How does a nanobody hold on to a site that is part loop and part helix? On this UPF0223 protein from Bacillota, an N-terminal loop mixes greasy side chains with acidic ones and offers backbone groups for hydrogen bonding, while the neighbouring helices present largely nonpolar surface. A binder has to cover the greasy parts without leaving the polar ones short of partners. All structures and outcomes here are computed predictions, not measurements.

Target sequence: MYDYPLDPSWSIDEITTVIALYNAVEKAYEGGIARHEFMNAYRAFTAIVDSQAMQKQLDRAFEKASSYSIYKVFKEAQKGVEWIQL

Starting nanobody: QVQLVESGGGSAQPGGSLRLSCAVSGSISGDSDVGWFRQAPGKQRELVARISRADGTENYADSVKGRFTISRDNGWNTVYLQSNSLKPEDSAVYYCNVFEPRADTGLMALYWGQGTQVTVSS

The predicted pose of the binder on its target:
Amino acid sequence: MYDYPLDPSWSIDEITTVIALYNAVEKAYEGGIARHEFMNAYRAFTAIVDSQAMQKQLDRAFEKASSYSIYKVFKEAQKGVEWIQL
Amino acid sequence: QVQLVESGGGSAQPGGSLRLSCAVSGSISGDSDVGWFRQAPGKQRELVARISRADGTENYADSVKGRFTISRDNGWNTVYLQSNSLKPEDSAVYYCNVFEPRADTGLMALYWGQGTQVTVSS
Repeated sequence: MYDYPLDPSWSIDEITTVIALYNAVEKAYEGGIARHEFMNAYRAFTAIVDSQAMQKQLDRAFEKASSYSIYKVFKEAQKGVEWIQL
Repeated sequence: QVQLVESGGGSAQPGGSLRLSCAVSGSISGDSDVGWFRQAPGKQRELVARISRADGTENYADSVKGRFTISRDNGWNTVYLQSNSLKPEDSAVYYCNVFEPRADTGLMALYWGQGTQVTVSS
């Protein structure tokens, strides 16, 4: 059972963008992702979800469903590594 | 427990049509939405159509507007995607999905079928 957390108010394009971020986080844990690829998805996500409170709510819900944390991948990207692998 | 089974995929020529079906088994709430995603090899998943069970509102991605139509039977046992004026870029695995509300968070959970392949020749 897959439980991507989605806000019911999002448009089709917003949902597609947010799912791209969830997939980028999955790549970081499962085989690695280039820093620029993750950061592009992350920036697009925060442009849609510009409330830090909402970003944290989604991170918690996604981690509960997947065991993967958006925040931890972002922290790895902030270290400046070119390849993110958790 | 909800299960989703897609059918109706296959090959088409450019300009052709296919009608995809999604058999929905189990209970879905009156507040849920049903939709279709697609994914071509090496590309990200794209939500292409969604229909609200609560009020019947339909939403489409710009890439398919005017060409694809989402619909359903009266009992919501089958949801359809009528795919007209097909182009090679429409080639993908198409997944039926349910967006189910979660009362504890106010968010929706997304459930997926197994997918059906659509191939539009170039």

Residues are numbered sequentially along each chain, not by an antibody scheme. Every swap is made in the binder, on the best design so far, and is judged against that design.

## Step 1: R50->G

What does R50->G do to predicted affinity for the target? It lowers it sharply. R50, in CDR2, hydrogen-bonds to the backbone of target W10. Glycine has no side chain to supply that bond, which may be why the variant finds no reliable pose.

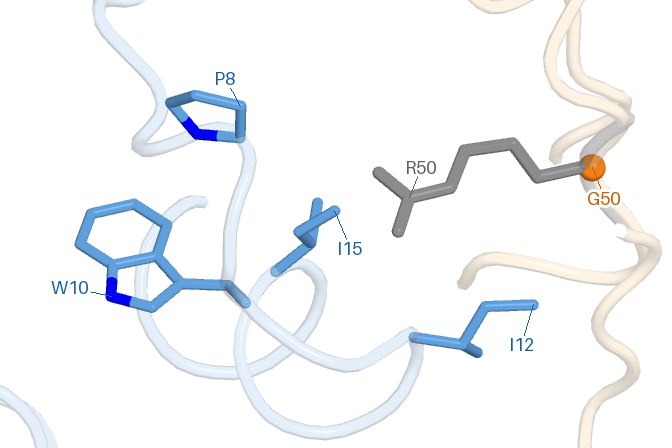
R50->G laid onto the earlier pose near target P8, W10, I12 and I15, with the old side chain gray, the new one orange and target residues blue. Only one of the repeated predictions is pictured each time, with dashes for its possible hydrogen bonds; the text counts only contacts that most of the models share.

## Step 2: R102->E

Suppose R102->E is introduced. What happens to binding? It is predicted to weaken greatly. R102, in CDR3, forms a salt bridge with target D3. Glutamate replaces that attraction with a like charge, a plausible cost, and the complex cannot be modelled with confidence.

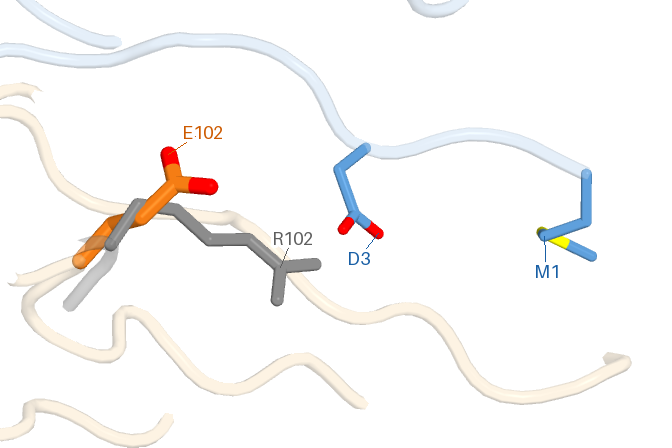
R102->E beside target M1 and D3.

## Step 3: L110->Y

Is it true that L110->Y leaves binding unaffected? No, predicted binding drops steeply. L110, in CDR3, rests against target L6, one nonpolar side chain on another. Tyrosine's larger, hydroxyl-tipped ring may not fit there, and no dependable pose emerges.

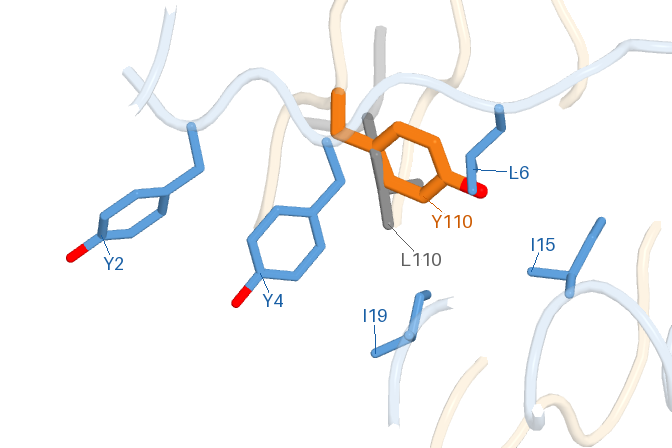
L110->Y laid onto the earlier pose near target Y2, Y4, L6, I15 and I19.

## Step 4: R102->P

How does R102->P look for binding? Very poor in the prediction, with no settled pose. Proline cannot form the salt bridge to target D3, and it also constrains the CDR3 backbone. Since it is neutral, the penalty at this position evidently does not require charge repulsion.

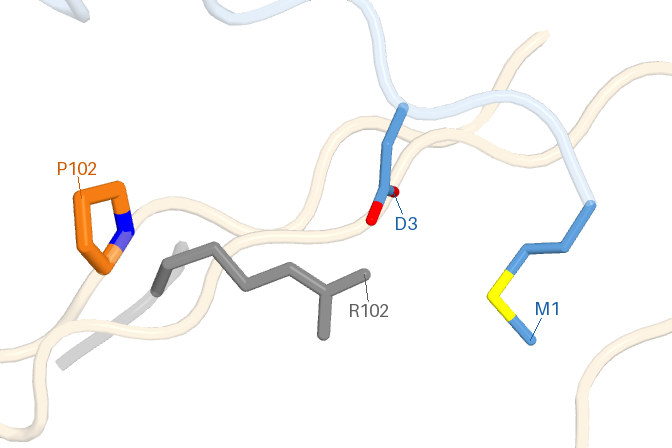
R102->P laid onto the earlier pose near target M1 and D3.

## Step 5: R102->D

If only variants that improve binding are worth making, does R102->D qualify? It doesn't; computed binding falls a long way, and the pose is uncertain. Aspartate, like glutamate, offers an acid where target D3 had a positive partner. The common thread at position 102 seems to be loss of the arginine, whether through its salt bridge or its effect on the loop.

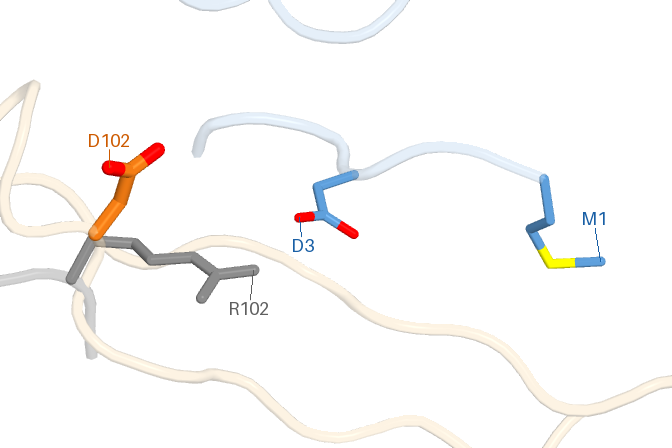
R102->D beside target M1 and D3.

## Step 6: R50->D

Is R50->D predicted to improve on the best design so far? No, it is a large setback, without a trustworthy pose. Aspartate is short and cannot donate arginine's hydrogen bond to the backbone of target W10. Together with glycine, it suggests that the starting design relies on a long donor here.

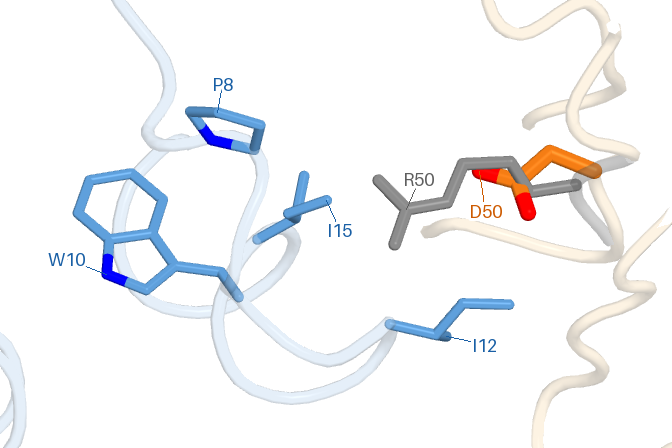
R50->D laid onto the earlier pose near target P8, W10, I12 and I15.

## Step 7: G106->W

What does G106->W do to predicted affinity? It cuts it severely. G106, in CDR3, only grazes target P8, and the tryptophan variant has no convincing placement. The loop may lack room for so large a ring, or may need a backbone shape that glycine adopts easily.

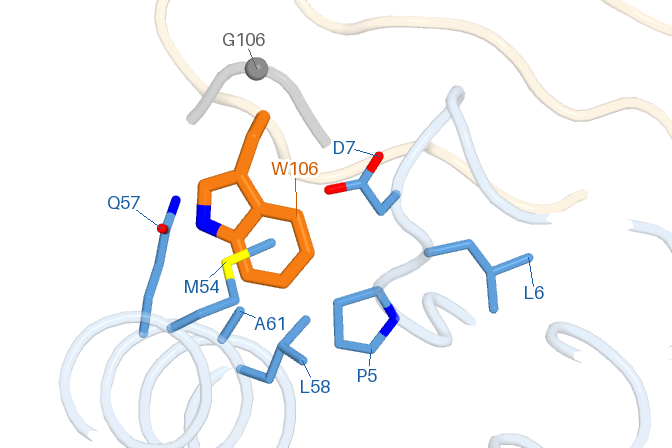
G106->W laid onto the earlier pose near target P5, L6, M54, Q57 and L58.

## Step 8: A54->D

Suppose the binder carries A54->D. How does binding respond? It is expected to weaken. A54, in CDR2, has no lasting contact with the target, yet adding an acid there leaves the pose unresolved. The contacts do not explain this loss.

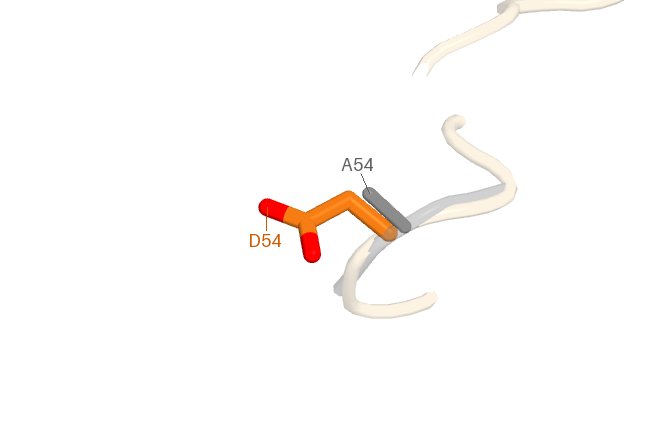
A54->D, with no target residue close enough to draw.

## Step 9: L107->Y

Would L107->Y leave binding as it is? No, modelled binding drops. L107, in CDR3, lies against target L6 in the loop and L58 in a helix. Leucine's compact shape probably suits that greasy junction better than a phenol ring, although the variant's pose is too uncertain to show how.

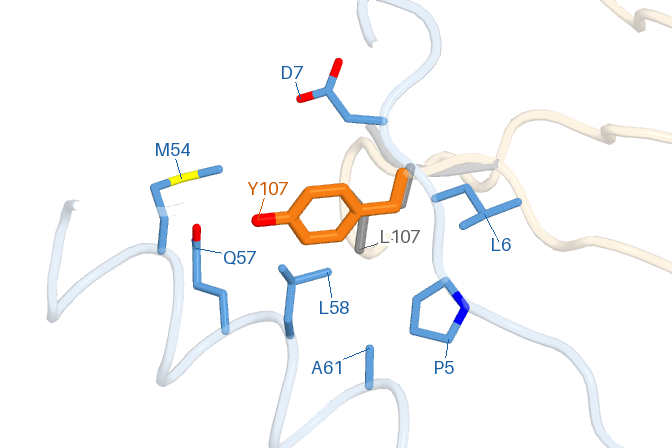
L107->Y among target P5, L6, M54, Q57, L58 and A61.

## Step 10: A109->I

How does A109->I look for binding? Promising: predicted binding improves. A109, in CDR3, only brushes target D3 and Y4, whereas isoleucine packs against D3 and P5, apparently filling space that alanine leaves empty. Elsewhere, binder R45 gains a hydrogen bond to target Y4, and binder W112 gains one to the backbone of target Y2.

The salt bridge between binder R102 and target D3 disappears, so it is dispensable in this arrangement. The swap is carried forward.

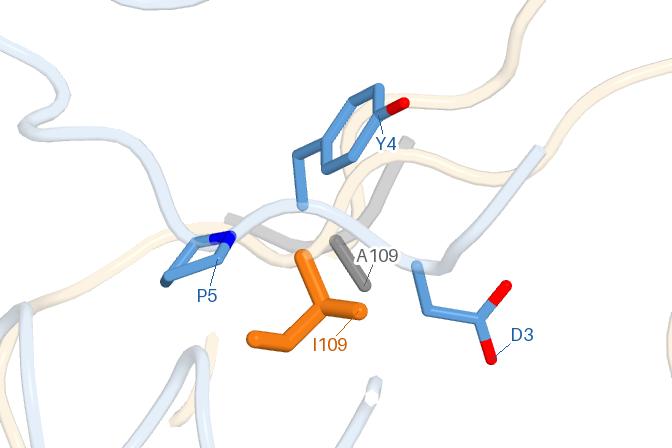
A109->I beside target D3, Y4 and P5.

## Step 11: L110->Y

With I109 in place, does L110->Y qualify as a gain? It doesn't; predicted binding plunges. L110 now packs against target Y4 as well as L6, and its backbone hydrogen-bonds to that of Y4. Tyrosine again yields no credible pose, consistent with a space shaped for leucine.

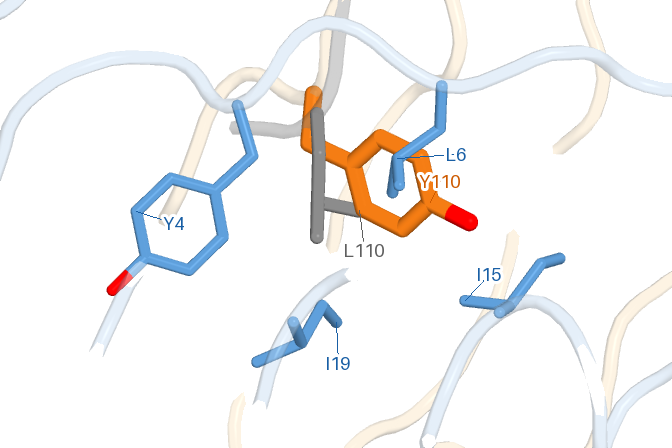
L110->Y near target Y4, L6, I15 and I19.

## Step 12: V34->R

Is V34->R predicted to beat the best design so far? Yes, by a wide margin, and it is kept. Neither valine nor arginine at this CDR1 position makes a steady target contact. Binder M108 gains packing on target L6, while binder R45 loses its hydrogen bond to target Y4. These shifts do not account for so large a gain; an indirect effect on the binder's loops is one possibility.

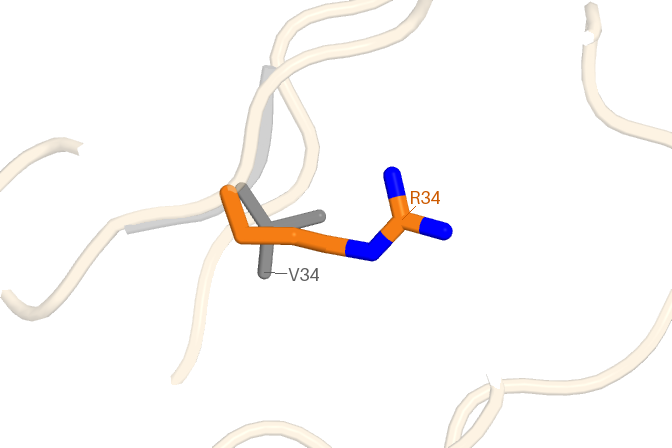
V34->R, with no target residue near enough to draw.

## Step 13: L107->F

What does L107->F do to computed affinity? It lowers it. L107 now sits against target Q57 and L58, and phenylalanine extends that contact to P5, L6, M54 and A61. However, the backbone hydrogen bond from binder T105 to target Q57 is lost. The ring may nudge CDR3 out of place, so touching more of the target need not mean fitting it better.

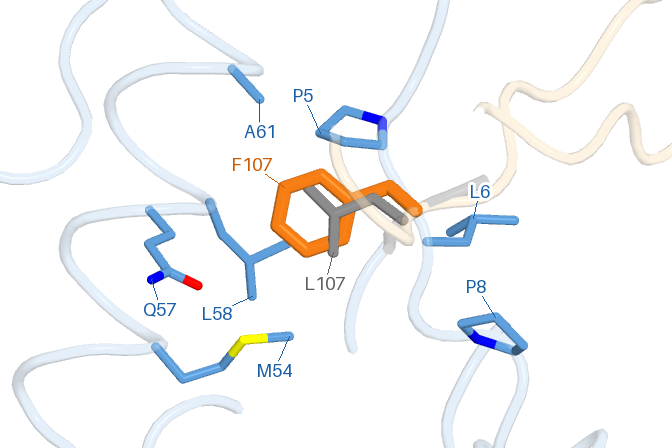
L107->F among target P5, L6, M54, Q57, L58 and A61.

## Step 14: I109->L

Suppose I109->L is introduced. What becomes of binding? It is predicted to weaken. Leucine keeps the packing on target P5 but loses that on D3, and the return of binder R45's hydrogen bond to target Y4 does not compensate. The two side chains are isomers, so isoleucine's branch close to the backbone is the likely advantage.

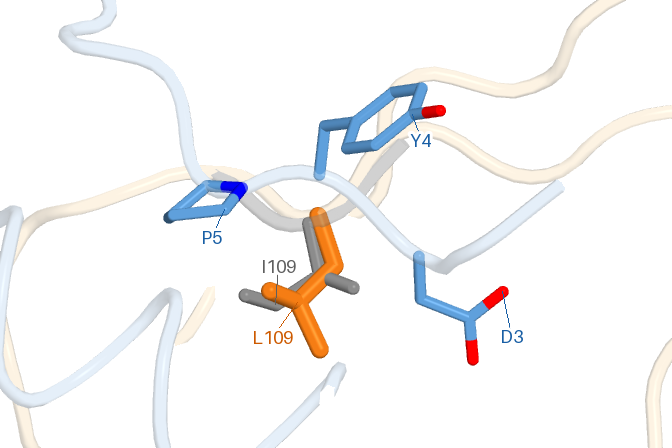
I109->L beside target D3, Y4 and P5.

## Step 15: L107->K

Is binding indifferent to L107->K? No, it falls heavily in the prediction, and no firm pose remains. Lysine puts a flexible, charged chain where leucine packs against target Q57 and L58. It probably loses leucine's fit and also pays to bring a charge into a largely greasy patch.

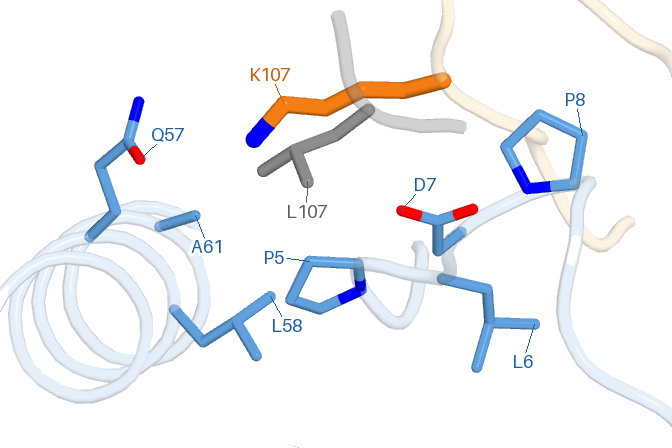
L107->K near target P5, L6, D7, Q57, L58 and A61.

## Step 16: L107->M

How does L107->M look for binding? Poor; modelled binding deteriorates. Methionine keeps contact with target Q57 and reaches P5, but gives up L58. Being nonpolar appears insufficient here, since an unbranched chain does not reproduce leucine's fit against the helix.

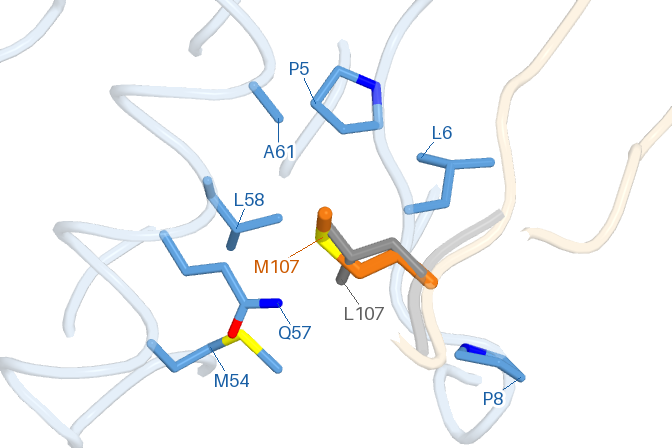
L107->M among target P5, L6, M54, Q57 and L58.

## Step 17: L110->T

If the budget covers only better binders, does L110->T make the cut? It doesn't; predicted binding goes far down. Threonine keeps the backbone pairing with target Y4 and the packing on L6, and adds a hydrogen bond to Y4's backbone, but no longer packs against Y4. Binder R50 also gains a hydrogen bond to the backbone of target P8, and binder W112 gains packing on target I19. These additions apparently cannot replace leucine's nonpolar fit.

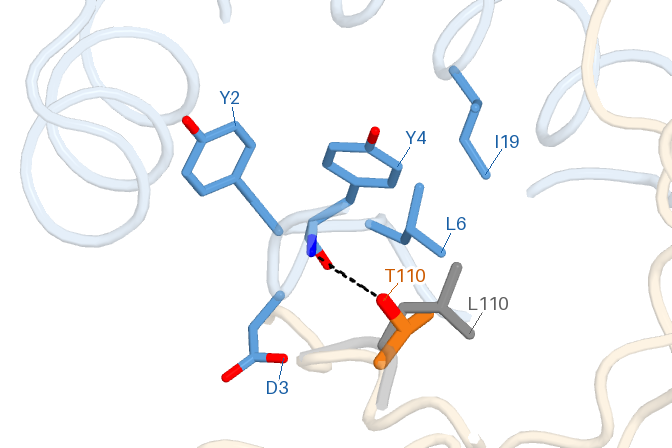
L110->T near target Y2, D3, Y4, L6 and I19.

## Step 18: M108->I

Is M108->I predicted to be an improvement on the best design so far? Yes, and it is carried forward. Both residues at this CDR3 position pack against target L6 and P8 and pair backbone to backbone with L6. Binder R45 regains its hydrogen bond to target Y4, though that bond has not tracked with outcomes. The contacts thus explain little, but the stiffer, beta-branched isoleucine may steady the backbone pairing.

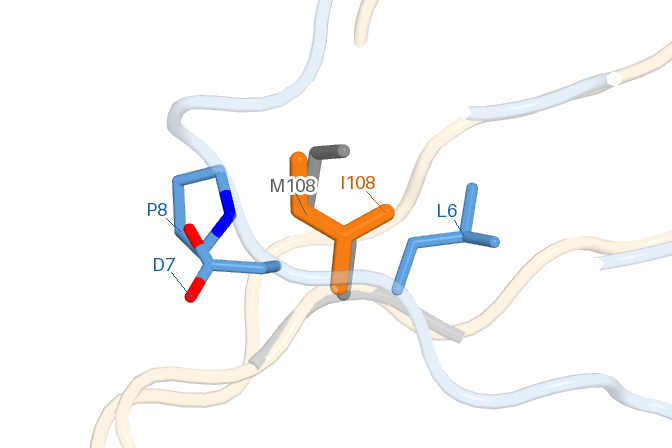
M108->I beside target L6, D7 and P8.

## Step 19: L107->F

With I108 in place, what does L107->F do to predicted affinity? It lowers it. Phenylalanine again spreads beyond target Q57 and L58 onto P5, L6, M54 and A61, and binder T105 again loses its backbone hydrogen bond to Q57. Changing the neighbouring residue does not seem to make room for the ring.

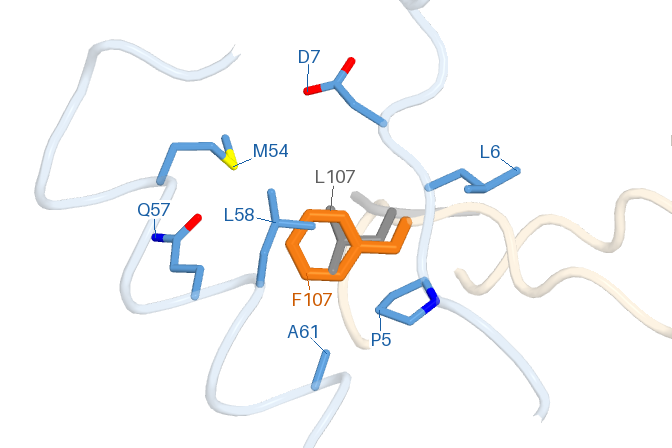
L107->F among target P5, L6, D7, M54, Q57, L58 and A61.

## What this target wants

The best design overall carries V34->R + M108->I + A109->I. It is predicted to bind far better than the starting nanobody, and its interface is modelled with confidence.

Final nanobody: QVQLVESGGGSAQPGGSLRLSCAVSGSISGDSDRGWFRQAPGKQRELVARISRADGTENYADSVKGRFTISRDNGWNTVYLQSNSLKPEDSAVYYCNVFEPRADTGLIILYWGQGTQVTVSS

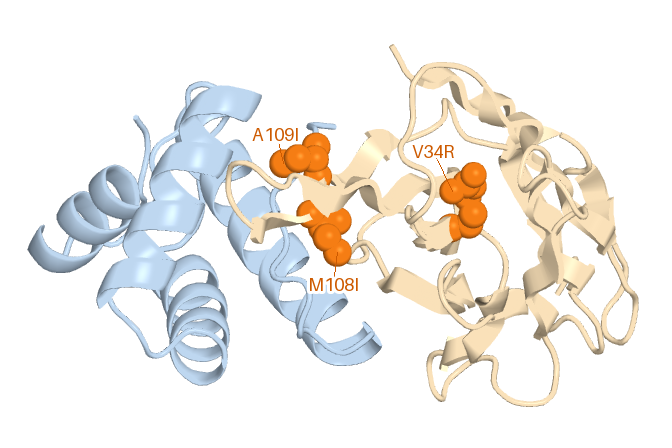
The whole final complex, with the target pale blue, the binder pale orange and the side chains that differ from the start as orange spheres.

The predictions favor a run of branched, nonpolar CDR3 residues laid along the target's N-terminal loop. Binder I108 and L110 pair their backbones with target L6 and Y4, while the side chains of I108, I109 and L110 cover target D3, Y4, P5, L6 and P8. Isoleucine is preferred at 108 and 109, and leucine at 110. Binder L107 meets target Q57 and L58, with T105 hydrogen-bonded to Q57 alongside.

Around this core, binder F99 packs on target L6 and Y111 on D3. Framework residues F37 and L47 cover the helix bearing target I12, I15 and I19, while R45, Y95 and W112 hold the target's N-terminal end. These positions are not varied, so their ideal side chains remain unknown.

The predictions also favor arginine at binder position 34, for reasons the contacts do not reveal. R50 and R102 are worth keeping because replacing them is costly in the starting design, although neither is among the final contacts. They argue against rings at 106, 107 and 110, lysine or methionine at 107, threonine at 110, and acids at 50, 54 and 102. Along CDR3, a well-matched shape appears to count for more than extra bulk or extra hydrogen bonds.